# Mutating an antibody Fv against a bacterial winged helix-turn-helix protein

The target was a bacterial winged helix-turn-helix domain-containing protein.

Target sequence: MTDTIGQSAGKIWQFLNDNGATSVSKISTETGLNKNDVQRALGWLAREDKISIELKNGRTESISLIE

Starting Fv, numbered sequentially along each chain: VH: QVQLVQSGAEVKKPGASVKVSCKGSGYTDTFVLYHWVRQAPGQRLEWIGTILRIDGEAKYNQKFKGRVTLTVDISASTAYMELSSLRSEDTAVYYCARKEARHALDIWGQGTLVTVSS VL: DVVMTQSPLSLPVTPGEPASISCRSSQSLLFSNGISLLNWYLQKPGQSPQLLIYGASNRFSGVPDRFSGSGSGTDFTLKISRVEAEDVGVYYCMQSLKTPYTFGQGTKVEIK

Modelled complex:
């Protein structure tokens, strides 16, 4: 579990690093990770204080790296 | 204090390989990009490639693809750059650097002089 | 590759005098968040490069406020409001938007 989540977190981190703020849907599409894996990896990144999550109406609108 | 400490100077013959180490200390960030940059005498800085610590995935400057291999030993907090088929124009100081924010290289190792001569 | 061009390549200064270094990129460095990914480094004699400015205009931690960066897109400037003896060395701009990351030729600042 952790190794898989860590690898997914690495891919997402690198994608955000290269492309900036983006939606969960676009992350999933561009990294090839399914949305459940994306959500779990985003949880890891958030716990590590690596991402900022912008919400709209209680739903994730945009994900970006903390500078 | 975050520091990057590199292995010592090397003298090599053409055709040989060199492996330079870069040990991080003072912090254990999960998401660390190690970058490698070189500077030949009188020349500008030249980016070689980068490796992400957590997954070991590397990207290379195409100029060096096929001759350079980047690796990381997570448990030792050490990144490595191996350059093969050395030529005299590979004589340079090789730096490792850490990317932290806004795609900037903010922490640099002290540099490793690699001299390639017959 | 994104080509980075600095001017001047040599800049002799008198201490207390202002200095200005130009950097131009062959492509826009504007990132999706509106920040240009242009960084400035100083390499003092015998030392590794050290970060001065990131994102075109943000001073890195510990960098004196006499250093400032400006510009957007393709044209950027580093200014030193009053040069001190410790500021001598070679200044490089670097783009970090597209791999391979590329540096300018360097500007050697020295006391005349």
């Amino acid at each position: 579990m952790t190794d898989t989540i860590g690898q997914s977190a690495g891919k997402i981190w690198q994608f955000l690093n290269d492309n900036g703020a983006t939606s969960v849907s676009k992350i999933s599409t561009e990294t090839g990770l399914n949305k459940n894996d994306v959500q779990r990896a985003l949880g890891w990144l958030a716990r590590e204080d690596k991402i900022s999550i912008e919400l709209k109406n209680g739903r994730t609108e945009s994900i970006s790296l903390i500078e | 204090q975050v520091q990057l400490v590199q292995s010592g100077a090397e003298v090599k013959k053409p055709g040989a390989s060199v492996k330079v180490s870069c040990k991080g200390s003072g912090y254990t960030d999960t998401f660390v990009l190690y970058h490698w940059v070189r500077q030949a005498p009188g020349q500008r800085l030249e980016w070689i490639g980068t490796i992400l610590r957590i997954d070991g995935e590397a990207k290379y400057n195409q100029k060096f693809k096929g001759r350079v291999t980047l690796t990381v030993d997570i448990s030792a907090s050490t990144a490595y750059m191996e350059l093969s088929s050395l030529r005299s124009e590979d004589t340079a100081v090789y730096y490792c650097a850490r990317k932290e924010a806004r795609h900037a290289l903010d922490i640099w190792g002290q540099g490793t002089l690699v001299t390639v001569s017959s | 590759d994104v080509v980075m061009t600095q001017s001047p390549l040599s800049l002799p200064v008198t201490p207390g005098e202002p200095a200005s270094i130009s950097c131009r990129s062959s492509q826009s460095l504007l990132f999706s968040n509106g920040i240009s990914l242009l960084n400035w480094y100083l390499q003092k004699p015998g030392q590794s490069p050290q970060l001065l400015i990131y994102g075109a205009s943000n001073r890195f931690s510990g960098v004196p406020d006499r250093f400032s960066g400006s510009g957007s897109g393709t044209d950027f400037t580093l200014k030193i409001s009053r040069v001190e003896a410790e500021d001598v060395g070679v200044y490089y701009c670097m783009q970090s938007l597209k791999t391979p990351y590329t540096f300018g030729q360097g500007t050697k600042v020295e006391i005349k």

Every structure and outcome below reflects how a computational model saw the interface, and none was measured in a lab.

## 1. VH H103T

VH H103T was disfavored by the calculation relative to the starting Fv. It replaced an imidazole ring in CDR-H3 with a shorter, branched side chain. Neither version could be placed reliably on the target, so no particular contact explained the drop. The starting Fv remained the parent sequence, the design on which the next candidate was built.

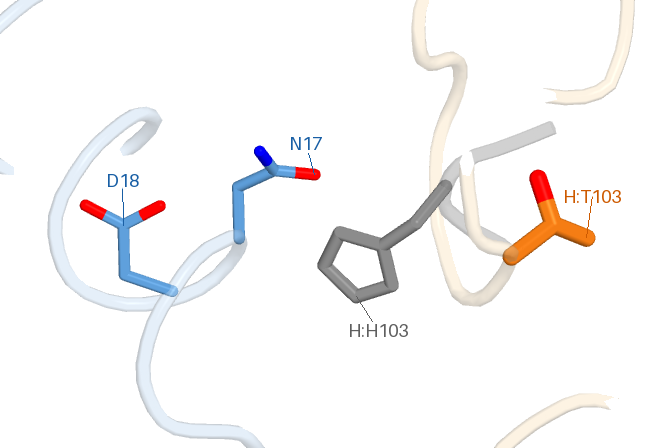
VH H103T with target N17 and D18, showing the old side chain in gray, the new one in orange and the target residues in blue. The close-ups each come from a single predicted structure, whose polar contacts are dashed; the text goes by what most predictions agree on, which may be fewer bonds.

## 2. VH F31D+I54S

Predicted affinity was lower with VH F31D+I54S, and the pair was dropped. Both mutations exchanged hydrophobic side chains for small polar ones, in CDR-H1 and CDR-H2 respectively. That may have left less nonpolar surface to bury, but the binding mode was uncertain before and after, and the two effects could not be separated.

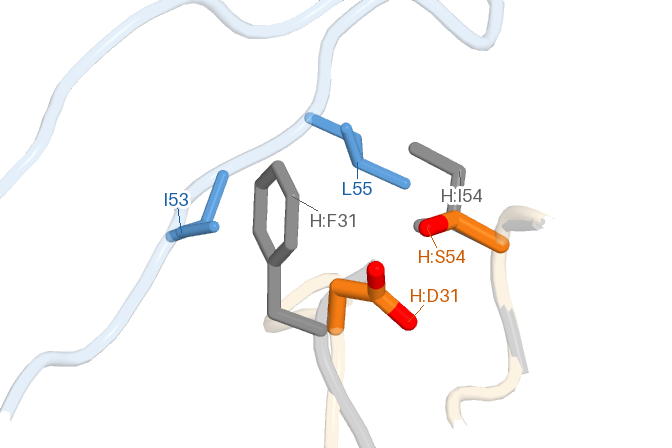
VH F31D+I54S with target I53 and L55, the old binder superimposed on the new pose.

## 3. VH D29S

VH D29S was predicted to be harmful and was not kept. Serine left this CDR-H1 position small and polar while removing its negative charge. The carboxylate may therefore have been useful, although neither model was dependable enough to identify a partner for it.

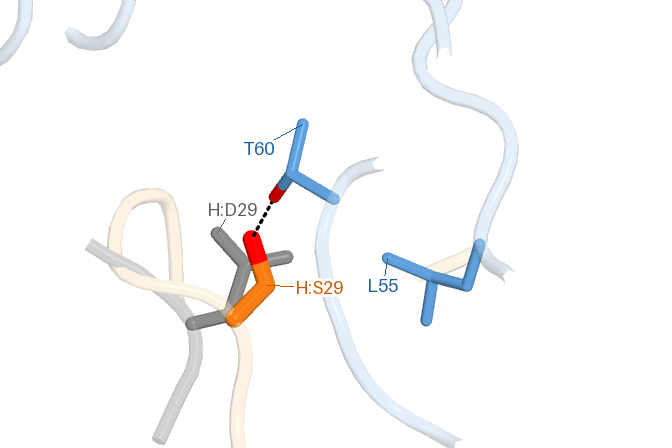
VH D29S with target L55 and T60, the old binder overlaid on the new pose.

## 4. VH L33F

The calculation disfavored VH L33F, so leucine stayed. Phenylalanine preserved the hydrophobic character of this CDR-H1 position but was larger and flatter. A poorer fit was one possible cause, though the orientation of the Fv on the target remained unresolved.

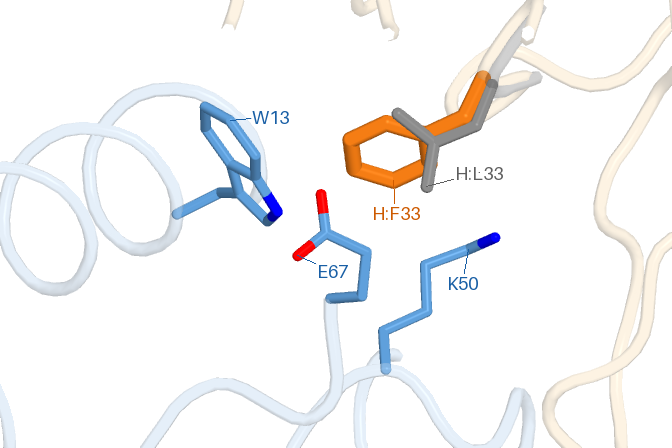
VH L33F with target W13, K50 and E67, the old binder laid over the new pose.

## 5. VH L33S

VH L33S lowered predicted affinity and was discarded. Again there was no trustworthy complex to inspect. Since both a larger aromatic residue and a small polar one did worse than leucine, a reasonable inference was that the position suited a medium-sized aliphatic side chain.

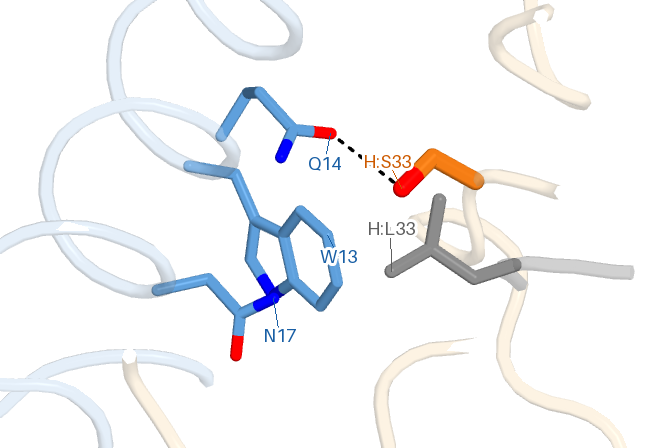
VH L33S shown with target W13, Q14 and N17.

## 6. VH K59R

VH K59R was predicted to be helpful, and this candidate became the parent sequence. Whereas the lysine version had no well-defined placement, VH R59 in CDR-H2 lay against target Q14 and formed a salt bridge with target D18.

Those target residues sat about one helical turn apart. Both lysine and arginine are positive, so the gain probably came from geometry: arginine's longer reach and broad guanidinium group may have let it cover the glutamine while pairing with the aspartate.

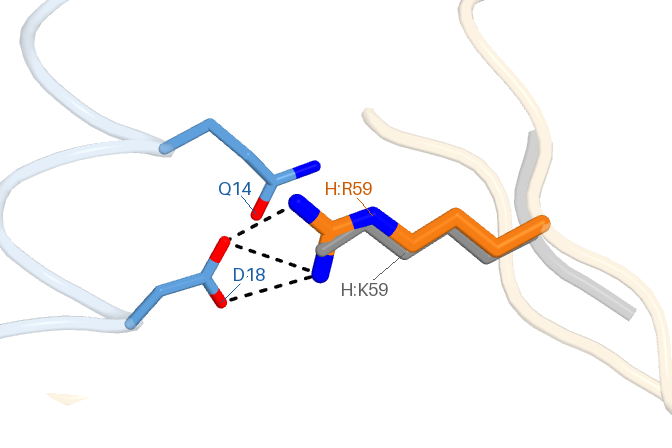
VH K59R shown with target Q14 and D18.

## 7. VH T30L+E100R

Predicted affinity was higher with VH T30L+E100R, and both mutations joined VH K59R in the parent sequence. In CDR-H1, VH T30 had hydrogen-bonded to target E48, while leucine made no consistent contact. In CDR-H3 the trade ran the other way: VH E100 had lacked a steady partner, and arginine formed a salt bridge with target E67. Elsewhere, VH I54 gained packing against target W44.

Reversing a charge near an acidic target residue plausibly outweighed the lost hydrogen bond, but neither mutation was tested alone.

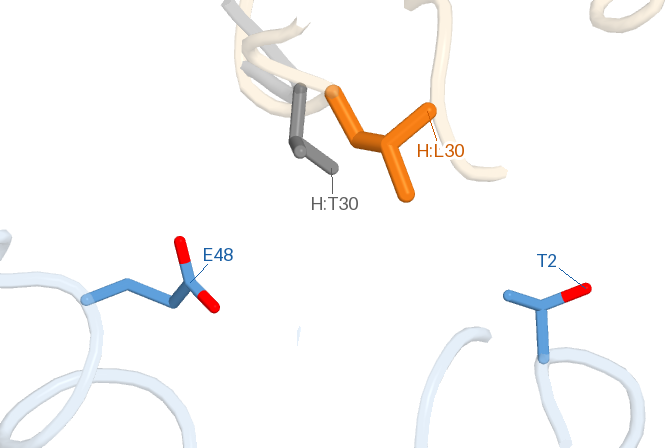
VH T30L shown with target T2 and E48.

## 8. VH R59K+A101S

VH R59K+A101S was disfavored by the calculation and set aside. Lysine retained the salt bridge to target D18 but lost arginine's packing against target Q14. In CDR-H3, VH A101 had nestled against target W13 and L65, whereas serine had no lasting contact. A hydroxyl may have been a poor match for those nonpolar neighbors, although either loss of packing could have caused the decline.

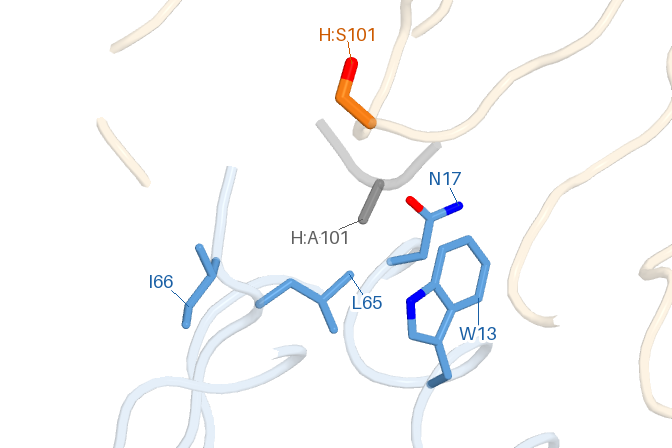
VH A101S shown with target W13, N17, L65 and I66.

## 9. VH T50E+R59K

VH T50E+R59K was predicted to be harmful, leaving the parent sequence unchanged. VH T50 in CDR-H2 had made no regular contact with the target, and glutamate only grazed target Q14. Lysine at VH position 59 again paired with target D18 without packing against target Q14. The candidate thus gave up an existing interaction and added an acid with no evident charge partner on the target.

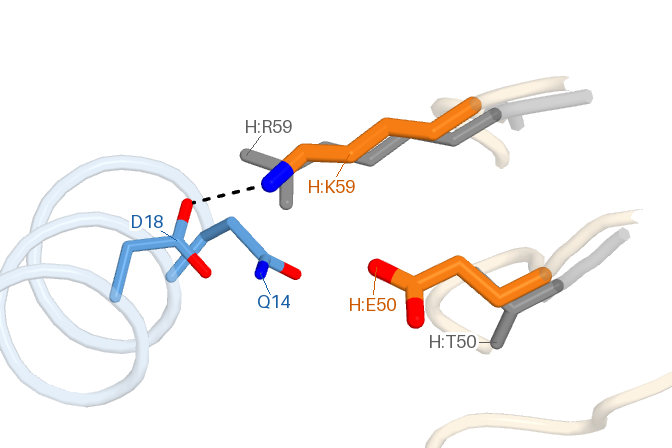
VH T50E+R59K shown with target Q14 and D18.

## 10. VL F31R

Predicted affinity fell with VL F31R, so phenylalanine was retained. Its ring in CDR-L1 had rested on target D18, N19 and G20, where a helix ran into a loop. Arginine only skimmed target N17 through G20, and neighboring VL S32 lost its hydrogen bond to the backbone of target N19. A new hydrogen bond from VH K99 to target N17 did not make up the difference.

Glycine leaves the backbone exposed, and a flat ring probably covered that surface better than a flexible, charged chain could.

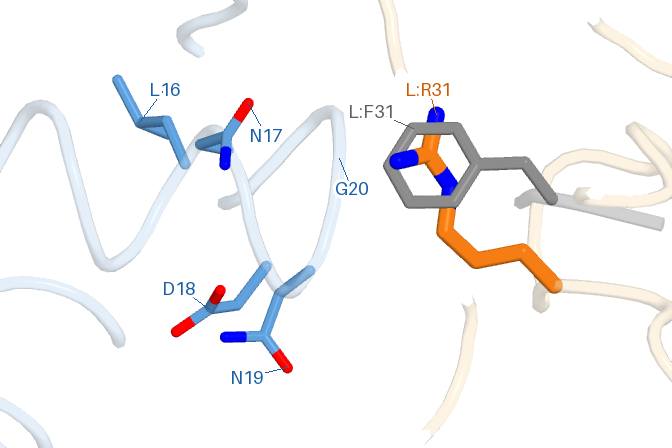
VL F31R shown with target L16, N17, D18, N19 and G20.

## 11. VH F31P + VL S32W

VH F31P + VL S32W was strongly disfavored by the calculation and was rejected. In the parent sequence, VH F31 packed among target A9, W13, L45 and K50, and VL S32 hydrogen-bonded to the backbone of target N19. The mutated Fv could no longer be positioned with confidence.

Proline removed an aromatic ring from a largely hydrophobic patch and restricted the loop backbone, while tryptophan put considerable bulk where a small polar residue had fitted. Either or both could have disrupted the interface.

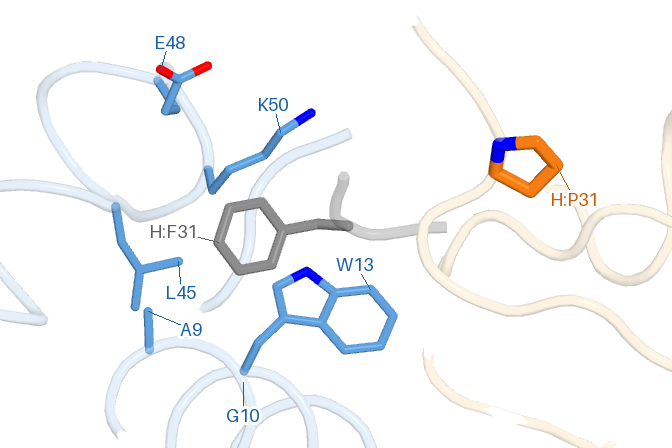
VH F31P with target A9, G10, W13, L45, E48 and K50, the variant superimposed on the earlier design's pose.

## 12. VH D55N+R102I

VH D55N+R102I was predicted to be harmless but offered no clear gain, so it was not adopted. VH D55 in CDR-H2 had only brushed target Q7, G10 and K11, while asparagine packed against target Q7. In CDR-H3, VH R102 had leaned on target L65, and isoleucine lay against target E67 instead. VH E57 also gained a salt bridge with target K11. The added contacts did not explain why the outcome stayed level.

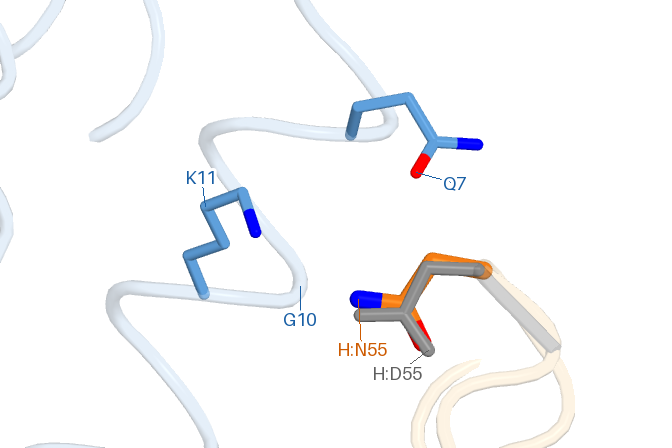
VH D55N shown with target Q7, G10 and K11.

## 13. VH L33E+D55Y

Predicted affinity was lower for VH L33E+D55Y, and neither mutation was kept. Glutamate packed against target W13, as leucine had, and tyrosine replaced the glancing contacts of VH D55 with packing on target G6 and Q7.

The contacts alone did not account for the loss. One possibility was the cost of stripping water from a carboxylate beside the tryptophan. That would fit the earlier preference for leucine over serine and phenylalanine, although the tyrosine could also have contributed.

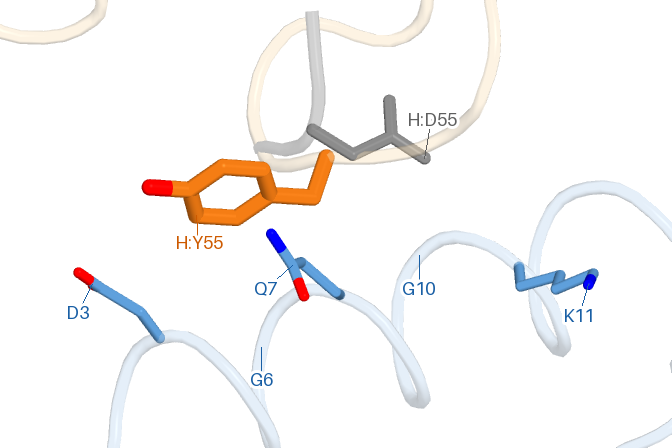
VH D55Y shown with target D3, G6, Q7, G10 and K11.

## 14. VH D29S+D55G

The calculation disfavored VH D29S+D55G, and the parent sequence stood. VH D29 had formed a salt bridge with target K50, which serine scarcely reached. Glycine at VH position 55 kept only a faint contact with target Q7 and may have loosened CDR-H2. The lost charge pair was a plausible cause, since VH D29S alone had also been disfavored in candidate 3, albeit in a different background.

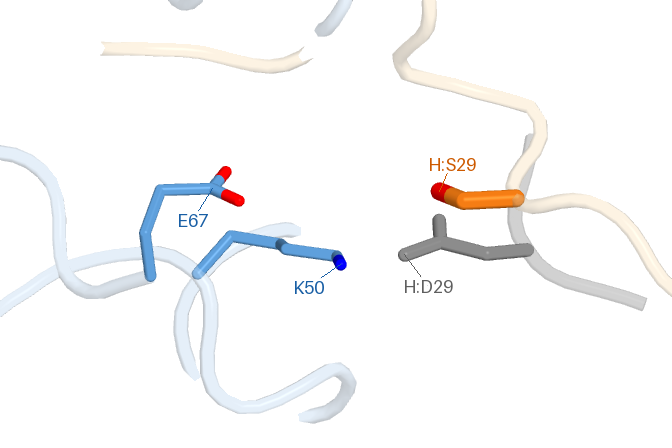
VH D29S shown with target K50 and E67.

## 15. VH A101S+H103Y

Predicted affinity was about the same with VH A101S+H103Y, which was not carried forward. Serine gave up alanine's packing on target W13 and L65 for a light touch on target E67. VH H103 had been in marginal contact with that glutamate, and tyrosine found no steady partner.

Meanwhile, VH R102 gained a hydrogen bond to the backbone of target N17. CDR-H3 may have rearranged enough to offset the lost packing, so serine at VH position 101 was not necessarily costly in every context.

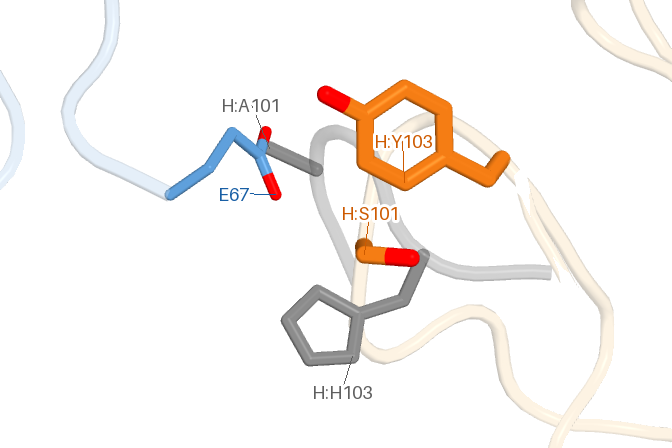
VH A101S+H103Y with target E67, the old binder overlaid on the new pose.

## 16. VH R59K+A101Y

VH R59K+A101Y was predicted to be harmful and was dropped. Lysine once more kept the salt bridge to target D18 and lost the packing on target Q14. Despite its size, tyrosine did not take over alanine's contacts with target W13 and L65, and merely grazed target E67. The ring may not have fitted there, but its effect could not be separated from that of restoring the less favored lysine.

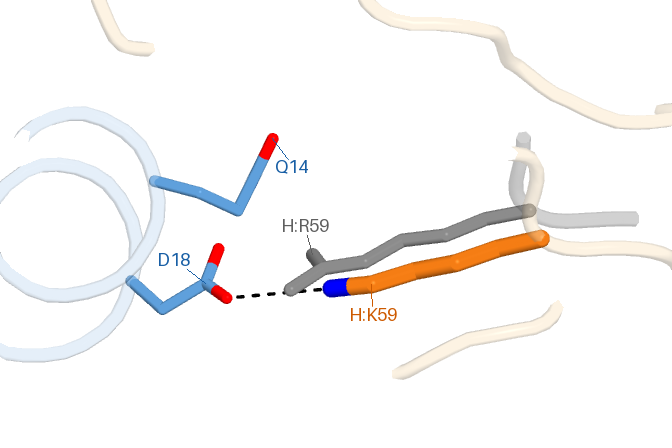
VH R59K shown with target Q14 and D18.

## 17. VH K99Q+R100Q

Predicted affinity was much higher with VH K99Q+R100Q, which became the parent sequence. VH K99 had hardly engaged target N17, whereas glutamine hydrogen-bonded to it. VH Q100 gave up arginine's salt bridge with target E67 and only brushed target W13 and K50.

The rest of CDR-H3 gained contacts. VH A101 packed against target E67, the backbone of VH R102 hydrogen-bonded to that same residue, and VH H103 hydrogen-bonded to the backbone of target N17. Replacing adjacent positive charges with neutral amides may have let the loop settle into a better-fitting shape, though the credit belonged to the pair.

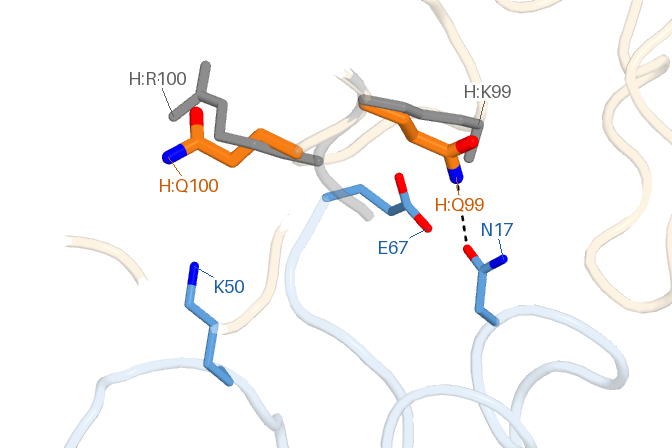
VH K99Q+R100Q shown with target N17, K50 and E67.

## The final design and what the predictions favored

Candidate 17 was the best overall, with far higher predicted affinity than the starting Fv and a confidently modelled interface. Relative to the start, it carried VH T30L+K59R+K99Q+E100Q and an unchanged VL.

Final sequence: VH: QVQLVQSGAEVKKPGASVKVSCKGSGYTDLFVLYHWVRQAPGQRLEWIGTILRIDGEARYNQKFKGRVTLTVDISASTAYMELSSLRSEDTAVYYCARQQARHALDIWGQGTLVTVSS VL: DVVMTQSPLSLPVTPGEPASISCRSSQSLLFSNGISLLNWYLQKPGQSPQLLIYGASNRFSGVPDRFSGSGSGTDFTLKISRVEAEDVGVYYCMQSLKTPYTFGQGTKVEIK

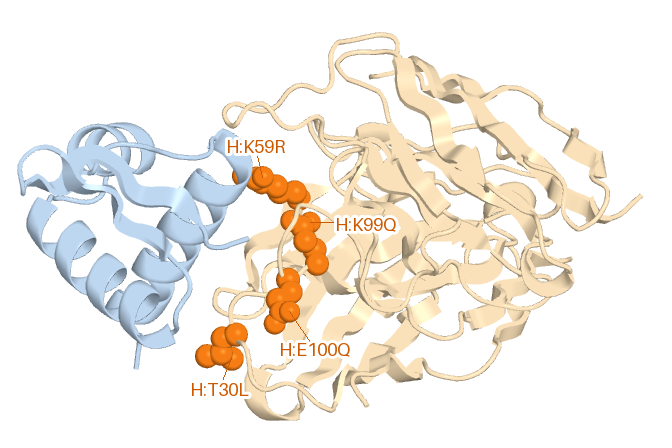
The whole final complex, with the target in pale blue, the binder in pale orange and side chains that differ from the start as orange spheres.

The predictions favored hydrophobic cover around target W13. VH F31 supplied an aromatic ring against target A9, W13, L45 and K50, while VH L33 and L52 added aliphatic packing on the tryptophan. At the end of that helix, the preferred arrangement was an aromatic VL F31 over target D18 to G20, beside a small VL S32 bonded to the target backbone.

Charge was favored where it had a specific partner: aspartate at VH 29 for target K50, and arginine at VH 59 for target D18, with packing on target Q14. In CDR-H3, the calculation preferred neutral glutamines at VH 99 and 100, with VH Q99 and H103 hydrogen-bonding to target N17 and VH A101 and R102 lying against target E67.

The single mutations argued against lysine at VH 59, serine at VH 29, phenylalanine or serine at VH 33, threonine at VH 103 and arginine at VL 31. Removing the VH F31 ring was also disfavored, though only tested alongside other mutations. Finally, the predictions did not reward keeping every salt bridge, and the best candidate traded one away while engaging the target with more of CDR-H3.